Nanobody design against a RelE/ParE family toxin

The target was a type II toxin-antitoxin system RelE/ParE family toxin from the Terrabacteria group.

Target sequence: MRYRIRFTAEAQREGNRLPGHVRQRILRLVEGQAADPYPTEAVELRDCPGFHRIRVDRRRLVYFVDEDAGIVWIIRTGLKHGPEFYQDLPSPG

Starting nanobody, numbered sequentially along its chain: QVQLVESGGGLVQAGGSLRLSCAASGFTGKIPANWWYRQAPGKEREWVAAIVSSGGSTWYADSVKGRFTISRDNAKNTVYLQMNSLKPEDTAVYYCNVLTTRGPYGPEFYWGQGTQVTVSA

In silico complex, binder last:
Amino acid sequence: MRYRIRFTAEAQREGNRLPGHVRQRILRLVEGQAADPYPTEAVELRDCPGFHRIRVDRRRLVYFVDEDAGIVWIIRTGLKHGPEFYQDLPSPG
Amino acid sequence: QVQLVESGGGLVQAGGSLRLSCAASGFTGKIPANWWYRQAPGKEREWVAAIVSSGGSTWYADSVKGRFTISRDNAKNTVYLQMNSLKPEDTAVYYCNVLTTRGPYGPEFYWGQGTQVTVSA
Repeated sequence: MRYRIRFTAEAQREGNRLPGHVRQRILRLVEGQAADPYPTEAVELRDCPGFHRIRVDRRRLVYFVDEDAGIVWIIRTGLKHGPEFYQDLPSPG
Repeated sequence: QVQLVESGGGLVQAGGSLRLSCAASGFTGKIPANWWYRQAPGKEREWVAAIVSSGGSTWYADSVKGRFTISRDNAKNTVYLQMNSLKPEDTAVYYCNVLTTRGPYGPEFYWGQGTQVTVSA
């Protein structure tokens, strides 16, 4: 099955601010997710099925896979630190 | 502007029930995923329930499995958390989180402001 790749607006903004070589490494990895959304370096977030992270060059890519729609949603890109994606999400205003 | 509003919290005795609602407005897309998490003072966030796909597959943390039921009304863009057999350890602020397919700046995720649930012994 071939998945479609979609970026959230925030992930797109974060990606646009990355150093060019980091951005290109992320794009190559994400392009591969169309065929295999779960590369070996992907780690499922604890107690949050469907949400995964990948470390790229000391940064993090956080994503969610909608298996029924066949979409890989790239939620965050380029996070430098933080142990879990939910700790890095915006807090309620 | 997209808004999420949680409601239905309050004070309840142990063994009681509450139904939380999370209503989304201000967007034209779909919600492929919805999550509920809770946070008590001085504790880390705990994810409790989610609808994890467009097809409505659900997930529950072990601490709430069998007691909490998540549901979604797609026509109303509203997610519900039915909480039964409540315990004092369920006391927390409960937050709704959604991923939308469209927002003012494209697809985005949003968080509600939270609703307090207090369970007395």

All structures and changes in binding described here came from computation, not measurement.

1. The first trial combined L99F and P107V in the binder's CDR3. Leu99 had rested against the target's Phe64 and Trp73, while Pro107 met Trp73 and formed a backbone hydrogen bond with Ala9. By the model, the variant was less likely to bind, and the starting design remained the parent. It could not be placed reliably on the target, leaving the cause unclear.

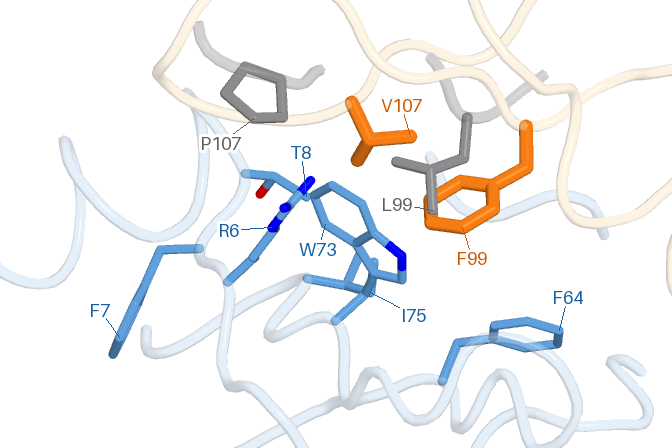
P107V and L99F near target Thr8, Phe64, Trp73 and Ile75, with old side chains gray, new ones orange and target residues blue. In every panel, a dashed line is a polar contact in that particular model; the description keeps to bonds found in a majority of the models.

2. L99F was next paired with P32L in CDR1 and S57R in CDR2. Pro32 had only grazed the target's Asp66 and Trp73, and Ser57 its Asp68. The modelled interaction got stronger, and this variant became the parent. In a shifted pose, Phe99 lay against target Phe51, Phe64 and Ile75, Leu32 reached Phe64 and Asp66, and Arg57 had no consistent partner. Binder Lys30 gained salt bridges to Asp66 and Asp68, while framework contacts with target Tyr86 disappeared. Fuller coverage of the hydrophobic strands probably helped, though no mutation could be credited alone.

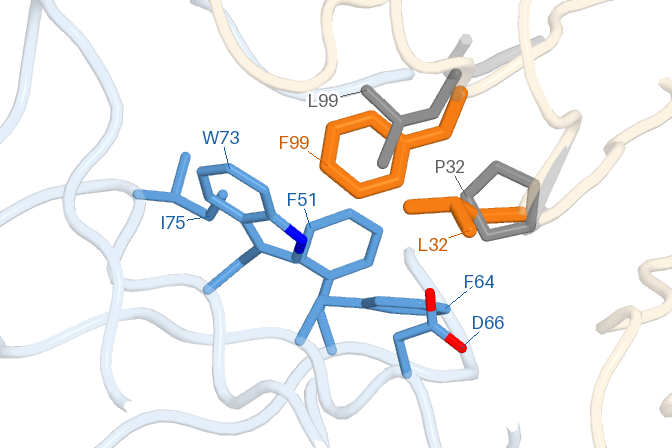
L99F and P32L, superposed on the new pose, with target Phe51, Phe64, Asp66 and Ile75.

3. L32W and F99W enlarged the two binder residues that shared the target's Phe64. The variant was less likely to bind, by the model, and was dropped. Both tryptophans kept the earlier contacts, with Trp32 adding target Trp73 and Trp99 adding Thr8, but binder Ser54 lost its hydrogen bond to the Glu67 backbone. The extra bulk may have disturbed the neighboring fit.

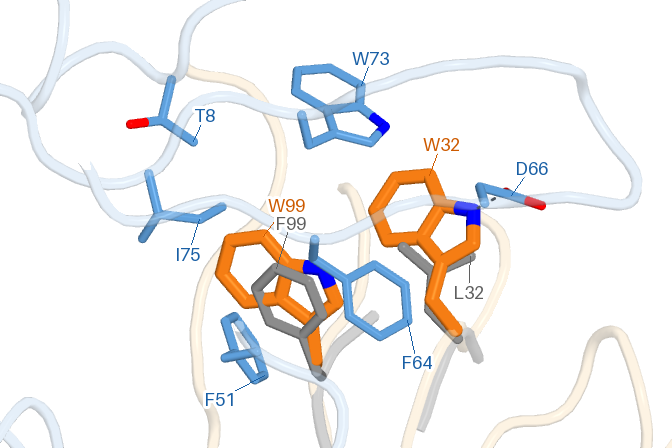
F99W and L32W beside target Thr8, Phe51, Phe64 and Trp73.

4. This trial introduced L32I, F99Y and G106E. Leu32 and Phe99 had flanked target Phe64, and Gly106 in CDR3 had brushed Trp73. The modelled interaction was essentially unchanged, so the parent stayed. Ile32 kept leucine's contacts, Tyr99 lost Ile75, and Glu106 met Thr8 and Trp73 and hydrogen-bonded to the Ala9 backbone. Binder Lys30 lost its salt bridge to Asp66, so gains and losses may have cancelled.

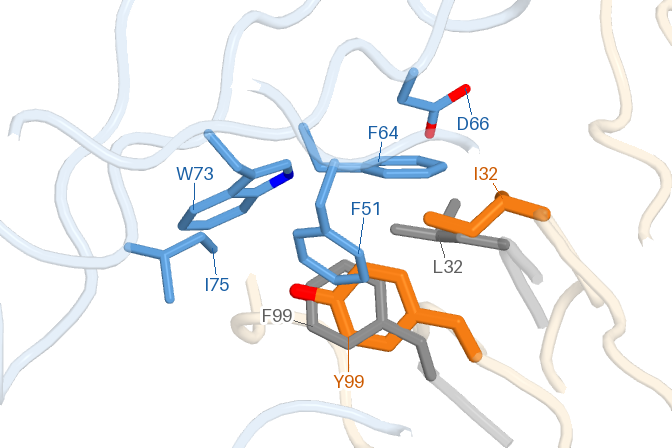
F99Y and L32I with target Phe51, Phe64, Asp66 and Ile75.

5. L32F, F99M, G106F and F109K were tried together. The first three sites had faced the target's strands around Phe64 and Trp73, while Phe109 in CDR3 had nestled against Phe51, Leu89 and Pro90. The model rated this variant far less likely to bind, and it was discarded. No dependable pose emerged. A charged lysine among hydrophobic partners was a plausible liability, as was losing the ring at 99.

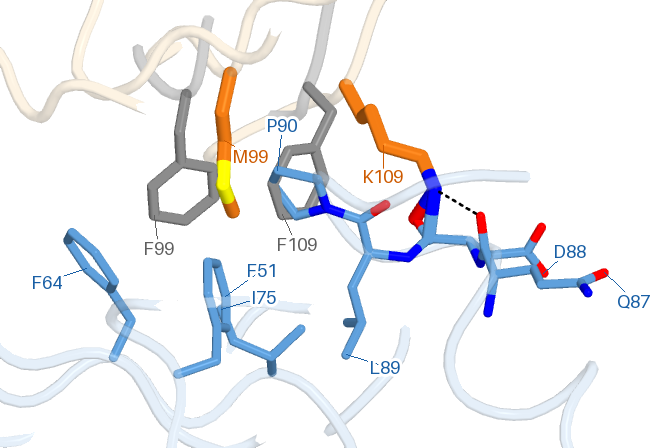
F109K and F99M near target Phe51, Phe64, Leu89 and Pro90.

6. K30R and A33I changed CDR1, where Lys30 had paired with the target's Asp66 and Asp68, and Ala33 had touched Phe64. The modelled interaction held about level, and neither mutation was kept. Arg30 retained only the Asp66 salt bridge, and Ile33 stayed on Phe64. Binder Arg57 and Trp59 gained polar contacts with target Glu44, perhaps offsetting Ser54's lost hold on Glu67.

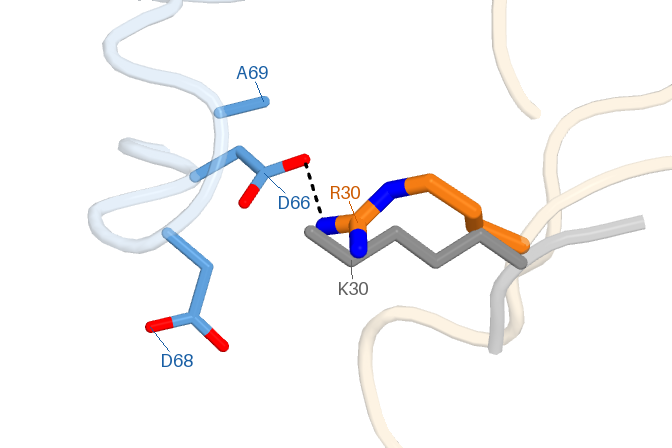
K30R beside target Asp66, Asp68 and Ala69.

7. K30R was then combined with S53A in CDR2 and T101S in CDR3. Unlike the salt-bridged Lys30, Ser53 had only skimmed target Asp68, and Thr101 had no regular contact. By the model, binding was about as likely as before, and the parent stood. Arg30 again paired with Asp66 alone, while Ala53 and Ser101 stayed peripheral. The bridge to Asp68 seemed dispensable.

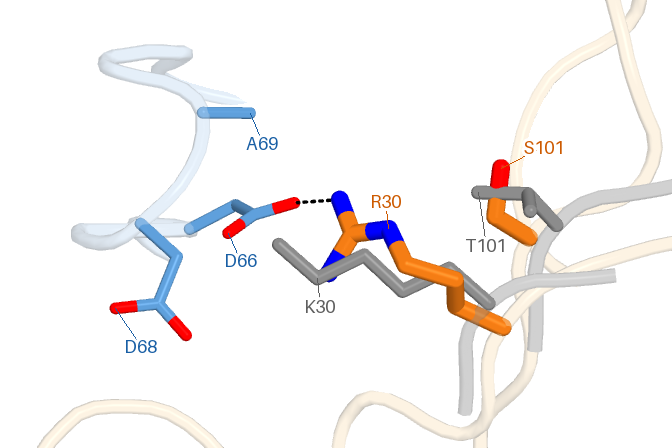
K30R with the target loop around Asp66, Asp68 and Ala69.

8. A33I and P107V came next. Ala33 had contacted target Phe64, and Pro107 had lain against Thr8 and Trp73. The variant was more likely to bind, by the model, and replaced the parent. Ile33 remained on Phe64, Val107 extended proline's contacts to Ile75, and binder Trp35 gained contact with target Pro49. Branched hydrophobic side chains plausibly suited this surface. Since P107V had also been part of trial 1, any benefit probably depended on the surrounding residues and pose.

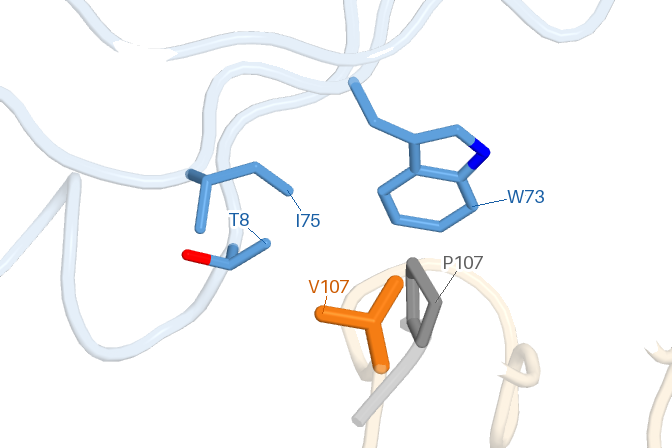
P107V against target Thr8, Trp73 and Ile75.

9. R57F and F99Q replaced an arginine that by now formed a salt bridge with target Glu44, and the ring contacting Phe51, Phe64 and Ile75. The modelled interaction became much weaker, and the variant was set aside. Its position on the target was too uncertain to assign contacts. Losing the charge pair, putting a polar amide on a hydrophobic patch, or both could have been responsible.

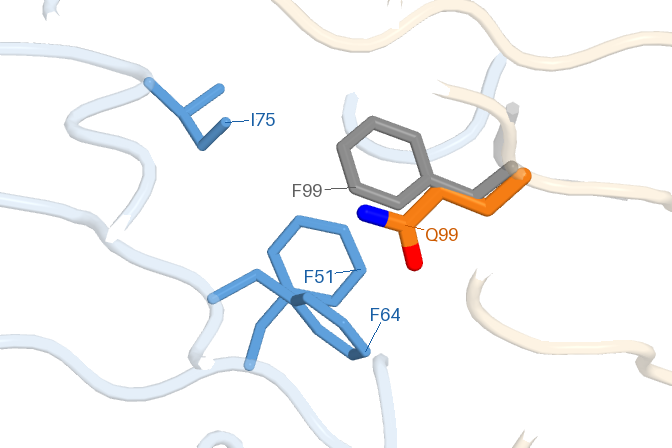
F99Q, superposed on the parent's pose, with target Phe51, Phe64 and Ile75.

10. This trial made G29F, S53A, P104G and Y105E. Gly29 in CDR1 and Ser53 had no lasting contacts. In CDR3, Pro104 had skimmed target Arg6 and Trp73, and Tyr105 had shared a backbone hydrogen bond with Ala9. The model found little difference in the likelihood of binding, so the parent was retained. Phe29 and Ala53 found no partners, and Gly104 and Glu105 touched the target only lightly. The Ala9 bond was lost, apparently at little cost.

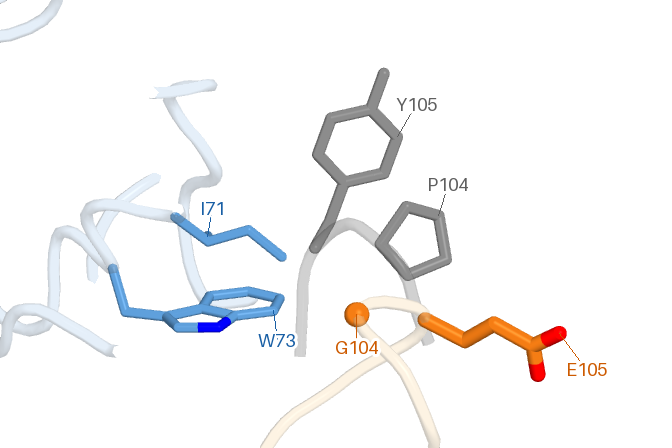
Y105E and P104G, superposed on the new pose, near target Ile71 and Trp73.

11. L32G and G106R altered a leucine lying against target Phe64 and Asp66, and a glycine at the edge of Trp73. The modelled interaction was neither clearly stronger nor weaker, and the parent stayed. Gly32 kept only faint contact with Phe64, and Arg106 merely brushed Trp73. Leu32 thus appeared nonessential, perhaps because binder Ile33 and Phe99 also covered Phe64.

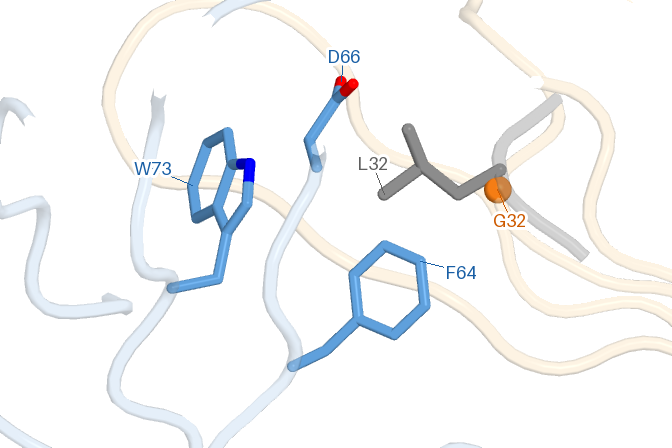
L32G beside target Phe64, Asp66 and Trp73.

12. T101S, P104G, Y105R and G106S reworked CDR3. Thr101 had by now settled against target Trp73, Pro104 and Gly106 lay at its fringe, and Tyr105 held the backbone bond to Ala9. The modelled interaction strengthened, and all four mutations were carried forward. The new residues made only glancing contacts, Ser101 with Asp66 and the others mainly with Trp73, while binder Lys30 gained contact with Asp68. These contacts did not explain the gain, though an altered loop shape might have contributed.

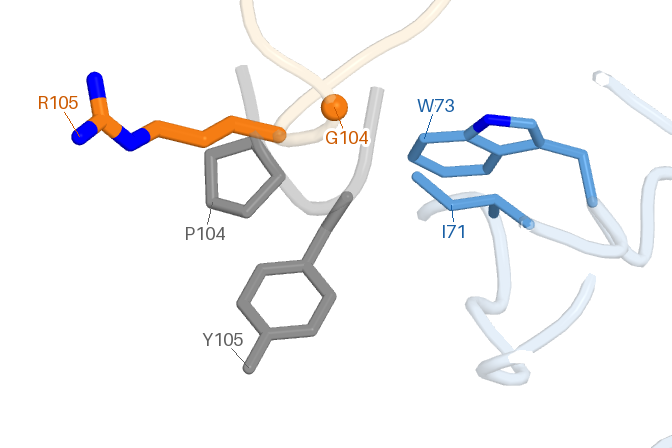
Y105R and P104G, superposed on the new pose, beside target Ile71 and Trp73.

13. W35V and V107E were tested together. Trp35 in CDR1 had hydrogen-bonded to the backbone of target Pro49 and lain against Pro49, Phe51 and Pro90, while Val107 had rested on Trp73. By the model, binding became far less likely, and both were rejected. Val35 kept only nonpolar contact with Pro49, and Glu107 met Thr8 instead of Trp73. Valine lacks the indole's reach and hydrogen bond donor, and a carboxylate suits an aromatic face poorly, so either could have hurt.

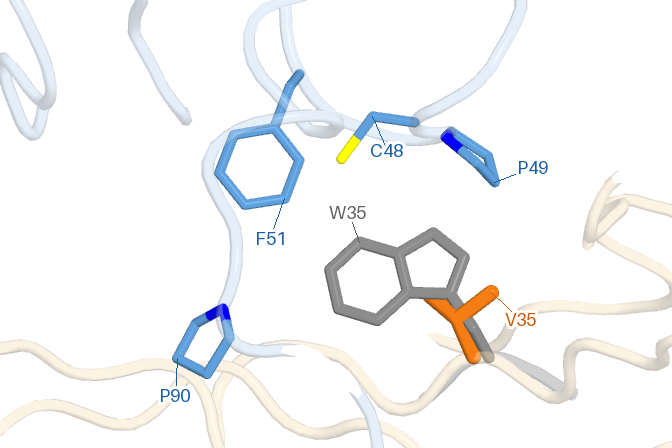
W35V with target Cys48, Pro49, Phe51 and Pro90.

14. S101N and R105L changed CDR3 residues that had only grazed the target's Asp66 and Trp73, respectively. The modelled interaction weakened sharply, and the parent was kept. Asn101 settled against Trp73 and Leu105 brushed Ala9, while binder Trp35 and Asn97 lost contact with target Pro90. The local contacts hardly accounted for so large a drop, but the distant losses suggested a change in how the binder sat.

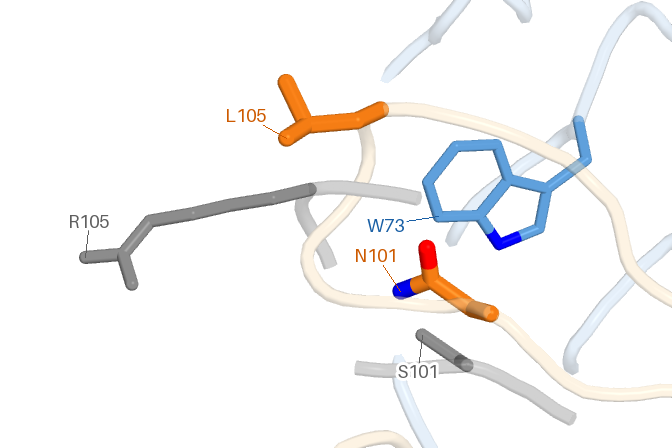
R105L and S101N, superposed on the new pose, near target Trp73.

15. K30A and N97I replaced the lysine bridging to target Asp66 and Asp68, and a CDR3 asparagine touching Pro90. The variant was about as likely to bind as the parent, by the model, and was not adopted. Ala30 made no sustained contact, and Ile97 stayed on Pro90. The salt bridges may have been worth little, as exposed ones often are, unless the isoleucine compensated.

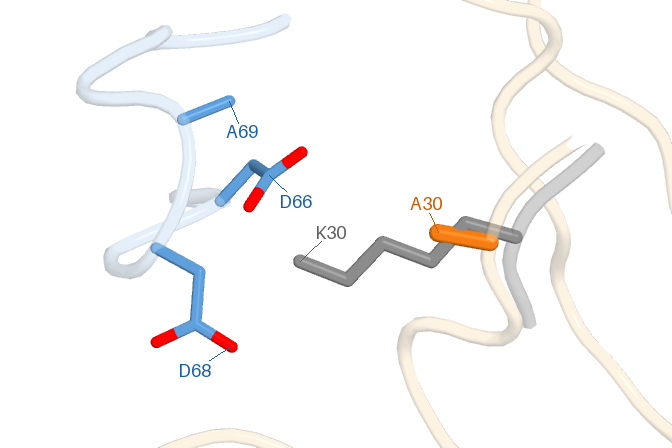
K30A near target Asp66, Asp68 and Ala69.

16. This trial combined S53F, S54L, F99Y and G104L. Both CDR2 serines had lain by target Asp68, Phe99 had contacted Phe51, Phe64 and Ile75, and Gly104 had skimmed Arg6, Ile71 and Trp73. The model judged binding much less likely, and the parent remained. Phe53 found no stable partner, Leu54 lay against Asp68, and Tyr99 kept phenylalanine's contacts. Leu104 met Arg4, Arg6 and Ile71, with a backbone hydrogen bond to Arg6. As Tyr99 had been tolerated in trial 4, hydrophobic bulk beside charged target residues was the likelier problem.

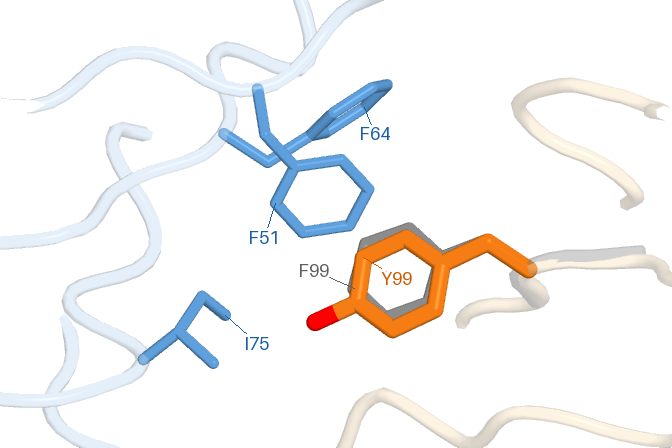
F99Y among target Phe51, Phe64 and Ile75.

17. G29F and V52L changed a glycine with no regular contact and a CDR2 valine just within reach of target Phe64. The modelled interaction grew stronger, and both were kept. Leu52 pressed against Phe64, while Phe29 had no consistent partner. Binder Ser54 gained a hydrogen bond to Asp68, and Trp111 one to the Pro90 backbone. Leucine's longer reach was the more plausible cause, although it was never tested alone.

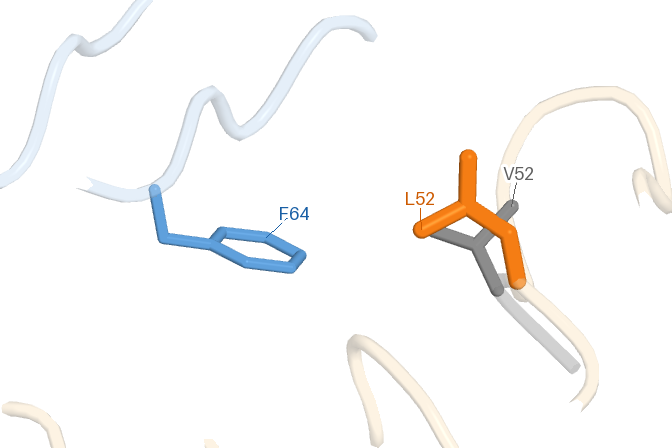
V52L beside target Phe64.

Trial 17 gave the best design overall, with a confidently modelled interface and a far greater predicted likelihood of binding than the start.

Final sequence: QVQLVESGGGLVQAGGSLRLSCAASGFTFKILINWWYRQAPGKEREWVAAILSSGGRTWYADSVKGRFTISRDNAKNTVYLQMNSLKPEDTAVYYCNVFTSRGGRSVEFYWGQGTQVTVSA

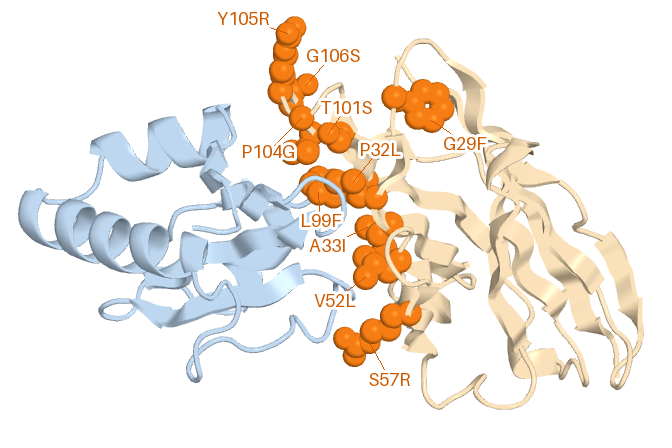
The final complex, with the target pale blue, the binder pale orange and side chains differing from the start as orange spheres.

The predictions favored hydrophobic coverage of the target's Phe51, Phe64, Trp73 and Ile75. That meant phenylalanine at binder position 99, aliphatic residues at 33, 52 and, less critically, 32, and valine at 107. Binder Trp35, Trp47 and Trp59 surrounded target Pro49, while Phe109 and Trp111 covered the stretch from Leu89 to Pro92. At the acidic rim, binder Arg57 paired with Glu44, Ser54 with Asp68 and the apparently replaceable Lys30 with Asp66. The CDR3 tip fared best with Ser101, Gly104, Arg105 and Ser106, for unclear reasons.

The predictions disfavored variants with glutamine at 99, charge at 107 or 109, a small residue at 35, paired tryptophans at 32 and 99, bulky hydrophobic residues at 53 and 54, or Asn101 with Leu105. Because mutations always came in groups, these preferences remain inferences about the individual positions.